# Substitutions in a minibinder against a translation elongation factor-like protein

The target was a translation elongation factor-like protein from Nitrospirota.

Target sequence: MGDERIGSVIKFFDKNSVAAVKLEFGDLAVGDTIHIKGNDTDFKQKVEVMEFDHKPVEKASRGQFTGIKLSKPAKPFDLVFKVT

Starting binder sequence: SEEEDARDFERSLRRIRRKFRRNKRRLNRPELYQNQRFEKGGILVIYKDPGMIRLPEEYLELYMELRRRGRKRLASILQEVAIEFQDEVVEMVQ

Backbone model:
Amino acid sequence: MGDERIGSVIKFFDKNSVAAVKLEFGDLAVGDTIHIKGNDTDFKQKVEVMEFDHKPVEKASRGQFTGIKLSKPAKPFDLVFKVT
Amino acid sequence: SEEEDARDFERSLRRIRRKFRRNKRRLNRPELYQNQRFEKGGILVIYKDPGMIRLPEEYLELYMELRRRGRKRLASILQEVAIEFQDEVVEMVQ
Repeated sequence: MGDERIGSVIKFFDKNSVAAVKLEFGDLAVGDTIHIKGNDTDFKQKVEVMEFDHKPVEKASRGQFTGIKLSKPAKPFDLVFKVT
Repeated sequence: SEEEDARDFERSLRRIRRKFRRNKRRLNRPELYQNQRFEKGGILVIYKDPGMIRLPEEYLELYMELRRRGRKRLASILQEVAIEFQDEVVEMVQ
């Protein structure tokens, strides 16, 4: 059925190309493929490393904020989908 | 009309900006804008509570409504306002 919306970008940190993402509707794990979509943003990538509270994690749950290094810039409100 | 929509958007935006400025103290978490250097494979600092850069849900709701209505330019302007707010908060606490 395609992409499942799981959250949105809160802030993109230009210096290290990292997005803070809030998982509003779904979970995310290392190895998942995400699709980031917004007015100026449309790309897919694999999640290689995630962190929560300065610690590497393999999963992040609905309701949490997680950081993800992105291959391209994103903006606040860009939507995050899990490719299924 | 587009002109009416633009005026409604500006009124909503002024209201939201005023609300943000009034609530800045409650959202003040300076550690939220700190970054860590990535190593090979990438490790990202995940903020437990990113209150300072957190945007009210009203912004996301408005963004999604504007996209649903095909108002991409207004949606982009809302994103820029969000970035401006986040930058102001970061500068204030440094």

All structures and changes in binding described here were predicted, not measured.

## Step 1: Phe38Leu and Arg67His

Checked in silico, Phe38Leu with Arg67His looked like a downgrade from the parent, here the starting binder. The binder's Arg67, on helix 2, had rested against target Gly38, while its Phe38, on strand 1, had no consistent partner. Histidine may have lacked the reach, but the variant could not be placed reliably and neither substitution was tested alone.

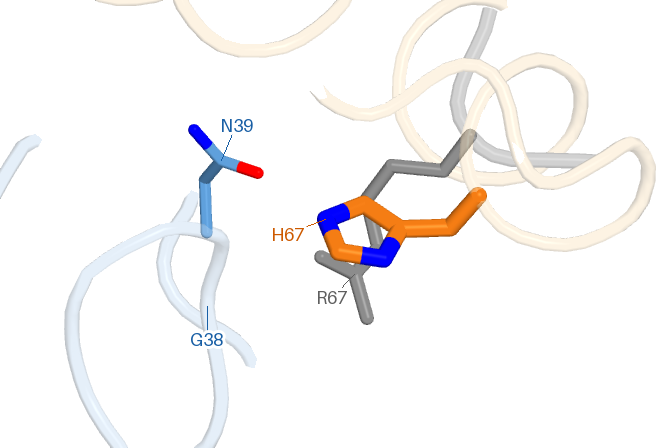
Arg67His near target Gly38 and Asn39, with the old side chain in gray, the new one in orange and target residues in blue. In every panel, a dashed line is a polar contact in that particular model; a bond that most other predictions lack is treated as absent in the text.

## Step 2: Ala75Val and Ala82Pro

Owing to Ala75Val and Ala82Pro, the predicted complex weakened sharply, leaving no trustworthy pose. On the parent's helix 3, Ala75 had grazed target Asn39, and Ala82 had sat against target Pro76 and Phe77. Proline cannot donate a backbone hydrogen bond, so it plausibly distorted the helix just where it met the target.

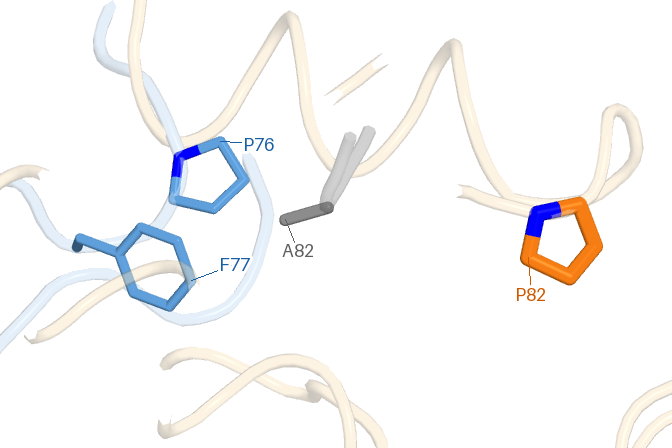
Ala82Pro, overlaid on the parent's pose, beside target Pro76 and Phe77.

## Step 3: Ile46Leu and Ala82Leu

Following Ile46Leu and Ala82Leu, the modelled complex was far less stable and its geometry uncertain. Ile46, on binder strand 2, had nestled against target Phe52, Phe65 and Thr66. Leucine suits a strand less well than beta-branched isoleucine, and at position 82 it may have crowded target Pro76 and Phe77. Either could have done the damage.

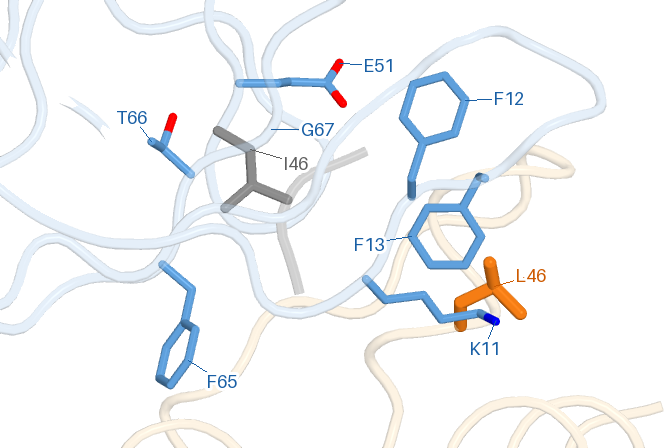
Ile46Leu, overlaid on the parent's pose, with target residues including Phe13, Phe65 and Thr66.

## Step 4: Gln36Ala and Tyr59Met

With Gln36Ala and Tyr59Met, the binder was predicted to grip the target better, and this variant became the parent. Position 36 made no lasting contact before or after, while Met59 took over the tyrosine's contact with target Phe77. The binder shifted, and its Arg67 gained a hydrogen bond to the backbone of target Gly38. Flexible methionine may have fitted the aromatic ring more comfortably, though the gain belonged to the pair.

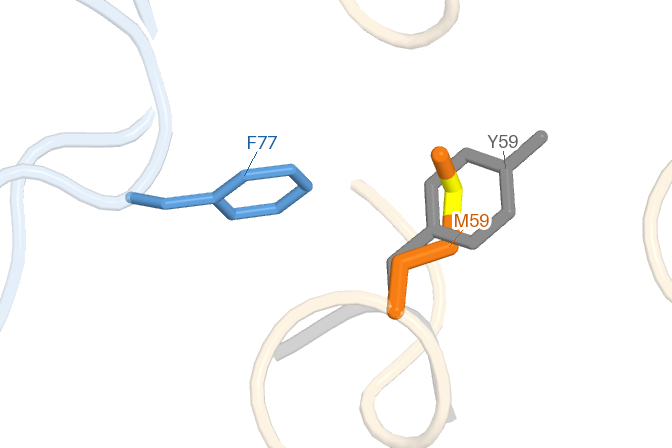
Tyr59Met beside target Phe77.

## Step 5: Lys48His and Ser76Leu

With Lys48His and Ser76Leu introduced, the computed affinity fell steeply, and no dependable pose emerged. The binder's loop residue Lys48 had no regular partner, but its Ser76 had hydrogen-bonded to target Asn39. Later variants lost that bond without evident harm, so leucine's bulk beside a polar loop seemed a likelier problem than the missing hydroxyl.

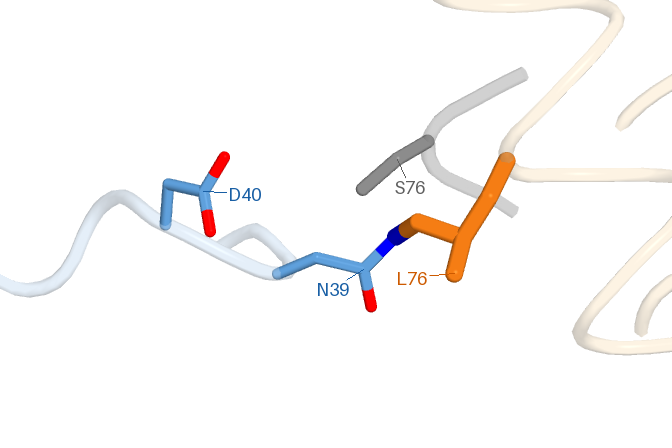
Ser76Leu beside target Asn39 and Asp40.

## Step 6: Arg54Asn and Leu60Val

With Arg54Asn and Leu60Val, predicted binding stayed about where it was, and the parent was kept. Asn54 touched target Phe65 where arginine had held no steady contact, and Val60 lay against target Phe77 as leucine had. Binder Gln79 gained packing against that ring, while Ser76 lost its bond to target Asn39. These small changes may have cancelled.

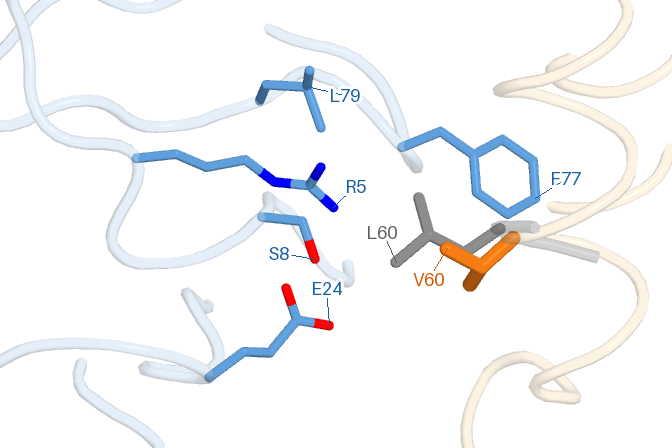
Leu60Val with target Arg5, Ser8, Glu24, Phe77 and Leu79.

## Step 7: Tyr47Pro and Gln86Glu

In silico, Tyr47Pro with Gln86Glu looked like a severe downgrade, with no reliable placement. Tyr47 had only brushed target Phe65, whereas Gln86 had leaned on target Lys11 and hydrogen-bonded to the backbone of target Ile10. Proline could have disrupted strand 2, and glutamate lacks glutamine's hydrogen-bond donor, but the two effects could not be separated.

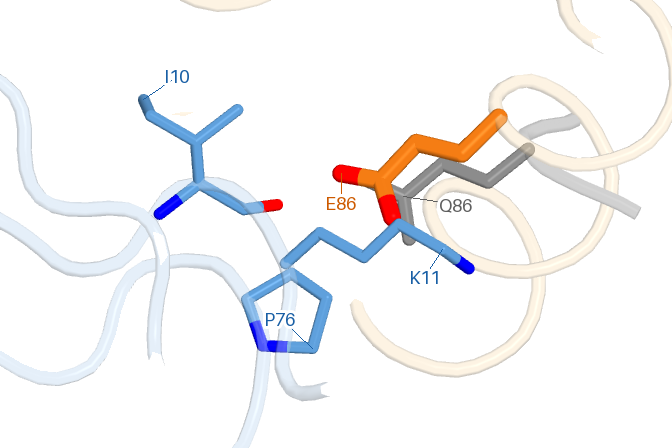
Gln86Glu with target Ile10, Lys11 and Pro76.

## Step 8: Tyr63Arg

Owing to Tyr63Arg alone, the modelled complex weakened drastically and lost its defined pose. The binder's tyrosine had done two jobs, packing against target Phe77 and hydrogen-bonding to the backbone of target Asn39. Arginine can donate hydrogen bonds, but its flexible, charged side chain was probably a poor replacement for a rigid ring carrying a well-placed hydroxyl.

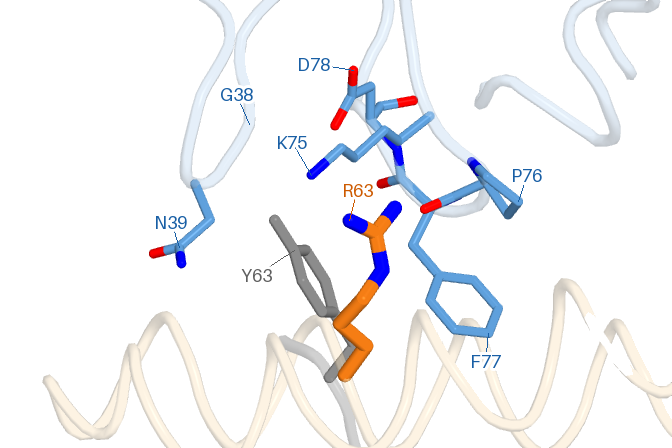
Tyr63Arg, overlaid on the parent's pose, with target residues including Gly38, Asn39 and Phe77.

## Step 9: Tyr47Phe and Met59Val

Following Tyr47Phe and Met59Val, the complex was predicted to be less stable. The pose moved, and position 47 traded a glancing contact with target Phe65 for one with Glu51. Val59 still met target Phe77, and binder Pro50, Gln79 and Val90 even gained packing, so the contacts did not explain the decline.

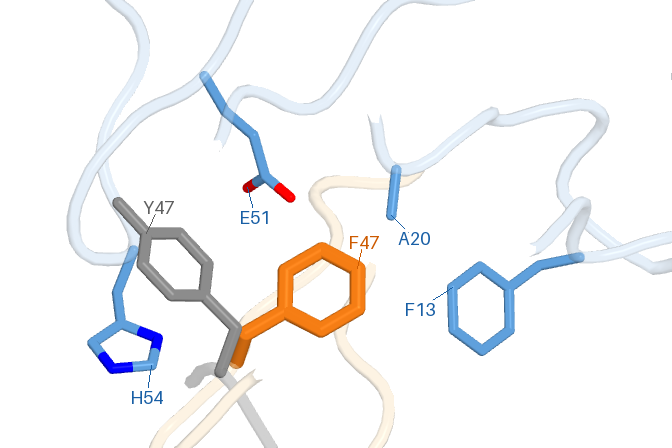
Tyr47Phe, with the parent overlaid on the new pose, near target Phe13, Ala20, Glu51 and His54.

## Step 10: Met52Leu and Ile83Phe

With Met52Leu and Ile83Phe, the binder's computed grip was much worse and its position unresolved. Met52 had made no persistent contact, while Ile83, on helix 3, had pressed against target Pro76. A phenyl ring may have been too large for that spot, although Met52Leu could also have contributed.

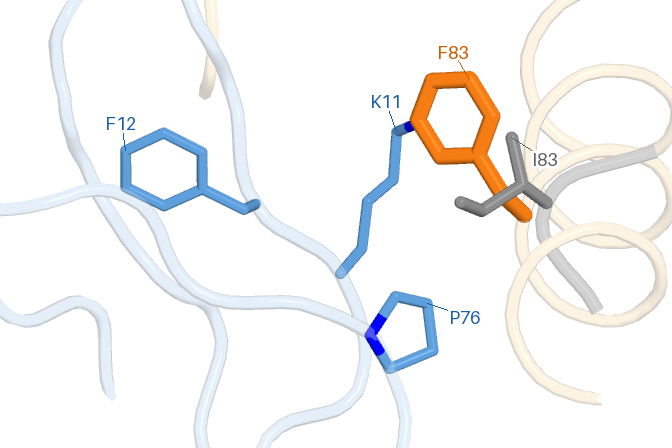
Ile83Phe with target Lys11, Phe12 and Pro76.

## Step 11: Gln86Met

With Gln86Met introduced, the predicted affinity held roughly steady, and the parent stayed. Methionine gave up the hydrogen bond to the backbone of target Ile10 but lay against both Ile10 and Lys11. Binder Val90 also reached target Lys11, while Ser76 lost its bond to target Asn39. Nonpolar packing apparently could stand in for the hydrogen bond at position 86.

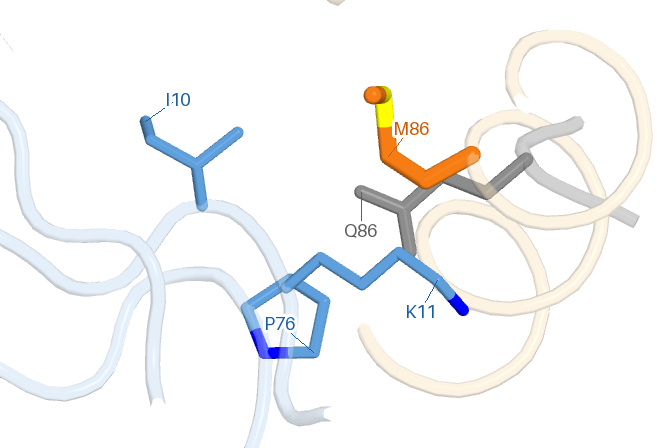
Gln86Met with target Ile10, Lys11 and Pro76.

## Step 12: Leu60Met and Arg67Ile

With Leu60Met and Arg67Ile, predicted binding went up, and both passed into the new parent. Met60 kept the contact with target Phe77. Ile67 settled against target Asn39, abandoning arginine's packing and backbone hydrogen bond at target Gly38. Binder Gln79 gained contact with target Phe77, while Met64 left target Arg5 and Ser76 lost its bond to target Asn39. A better nonpolar fit along helix 2 may have outweighed the lost bonds.

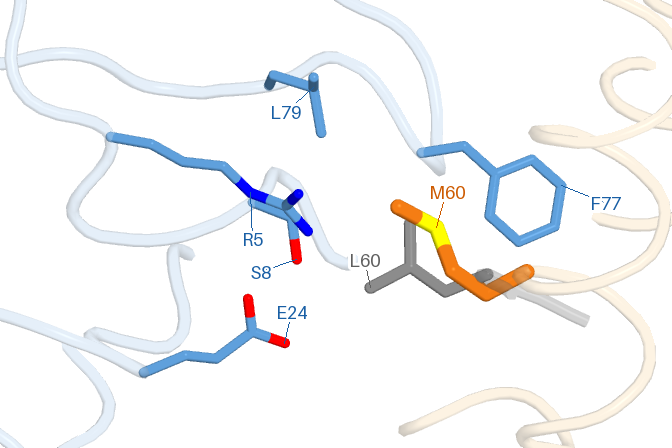
Leu60Met with target Arg5, Ser8, Glu24, Phe77 and Leu79.

## Step 13: Ile53Tyr and Gln79Asn

Checked computationally, Ile53Tyr with Gln79Asn looked like a major downgrade and gave no credible pose. Ile53 had merely skimmed target Ile10. Gln79 had lain against target Lys75 and Phe77 while hydrogen-bonding to target Asp78 and the Pro76 backbone. Asparagine, one methylene shorter, may have failed to reach those partners, though the bulky tyrosine remained a suspect too.

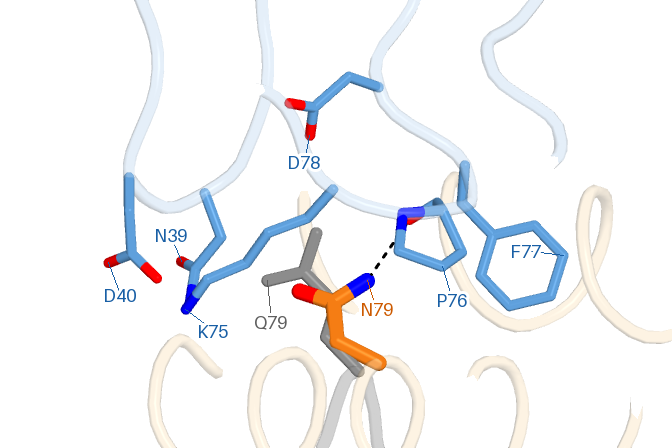
Gln79Asn with target residues including Lys75, Pro76, Phe77 and Asp78.

## Step 14: Met60Val and Gln79Glu

Owing to Met60Val and Gln79Glu, the predicted complex weakened greatly and could not be modelled with confidence. Valine at position 60, facing target Phe77, had been tolerated in step 6, which pointed suspicion at Glu79. Glutamate has glutamine's reach but would have replaced a hydrogen-bond donor with a negative charge beside target Asp78.

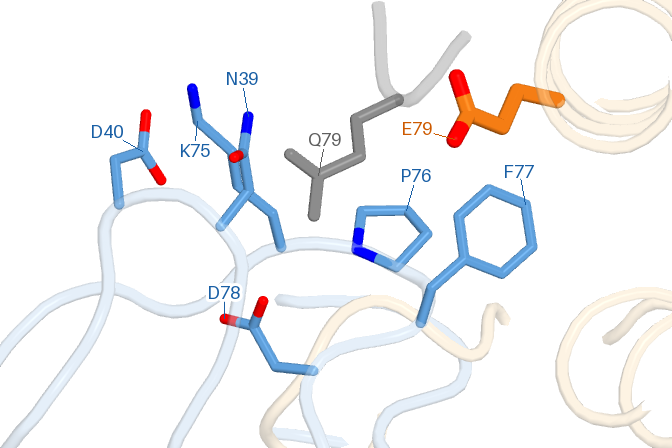
Gln79Glu, overlaid on the parent's pose, with target residues including Lys75, Pro76 and Asp78.

## Step 15: Lys48Arg and Gln79Arg

Following Lys48Arg and Gln79Arg, the computed complex was far less stable, again without a settled pose. Lys48Arg was conservative and involved no steady contact, making position 79 the likelier cause. A positive charge might have suited target Asp78, but arginine was probably too long to reproduce glutamine's hydrogen bonds.

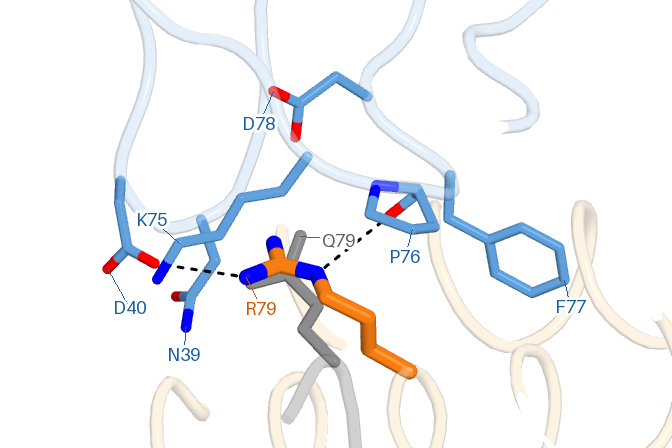
Gln79Arg with target residues including Asp40, Pro76, Phe77 and Asp78.

## Step 16: Glu31Asp and Met60Leu

With Glu31Asp and Met60Leu, the binder was expected to grip the target less well. Loop position 31 had no stable partner in either form, and Leu60 touched target Ser8 as well as Phe77. Binder Met64 regained target Arg5, and Arg54 escaped the like charge of target Lys22. However, Gln79 lost its packing against target Phe77, and Glu80 its salt bridge to target Lys75. Alongside step 12, this suggested a preference for Met60 without isolating it.

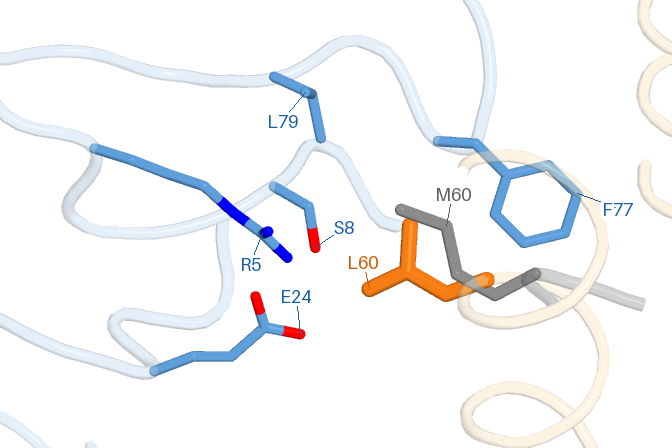
Met60Leu with target Arg5, Ser8, Glu24, Phe77 and Leu79.

## Step 17: Glu39Gly

What happened with Glu39Gly was that predicted binding rose markedly, and the substitution was kept. The binder's glutamate had sat in a loop without a steady partner, whereas the Gly39 backbone hydrogen-bonded to target Glu51 and His54. The pose shifted, bringing binder Ala36 against target Phe52 and letting the Arg37 backbone bond to target Asp53.

Binder Leu55 left target Phe77, Glu80 lost its salt bridge to target Lys75, and Arg54 moved away from target Lys22. Glycine's backbone freedom, the removal of a negative charge near an acidic stretch of the target, or both may have let strand 1 come alongside.

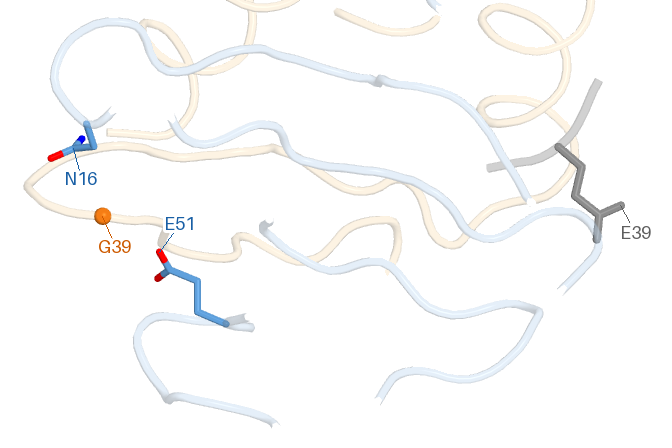
Glu39Gly, with the parent overlaid on the new pose, near target Asn16 and Glu51.

## The best design and what the predictions favored

The best design came from step 17 and carried Gln36Ala, Glu39Gly, Tyr59Met, Leu60Met and Arg67Ile. It was predicted to bind far better than the start, with a confidently modelled interface.

Final binder sequence: SEEEDARDFERSLRRIRRKFRRNKRRLNRPELYQNARFGKGGILVIYKDPGMIRLPEEMMELYMELIRRGRKRLASILQEVAIEFQDEVVEMVQ

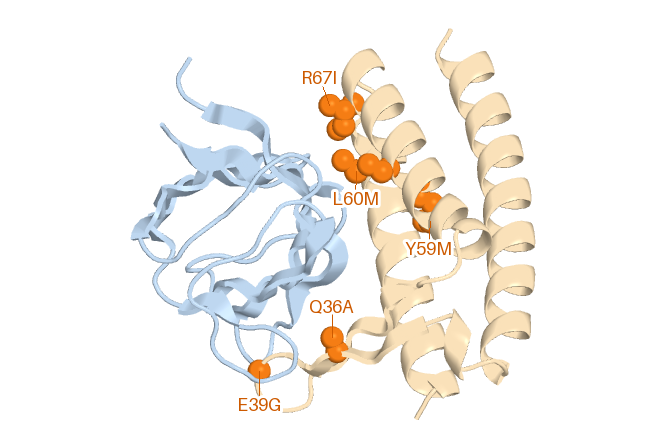
The whole final complex, with the target in pale blue, the binder in pale orange and side chains that differ from the start as orange spheres.

The predictions favored a largely nonpolar surround for target Phe77, built from binder Met59, Met60, Tyr63, Leu78 and Ala82, with Ile83 against target Pro76 and Ile67 against target Asn39. Tyrosine at 63 and glutamine at 79 combined packing with hydrogen bonds to the target's backbone, and every variant replacing either fared far worse. Position 86 accepted glutamine or methionine.

On the strand side, the models favored glycine at binder position 39, with backbone hydrogen bonds from Arg37 and Gly39 to target Glu51, Asp53 and His54. Hydrophobic side chains completed this patch, with binder Phe38 among target Phe13, Val18, Ala20 and Phe52, and binder Leu44 and Ile46 against target Phe65.

The changes to avoid, inferred from paired substitutions, were proline within strand 2 or helix 3, bulkier side chains at binder positions 76, 82 and 83, and a different length or charge at position 79.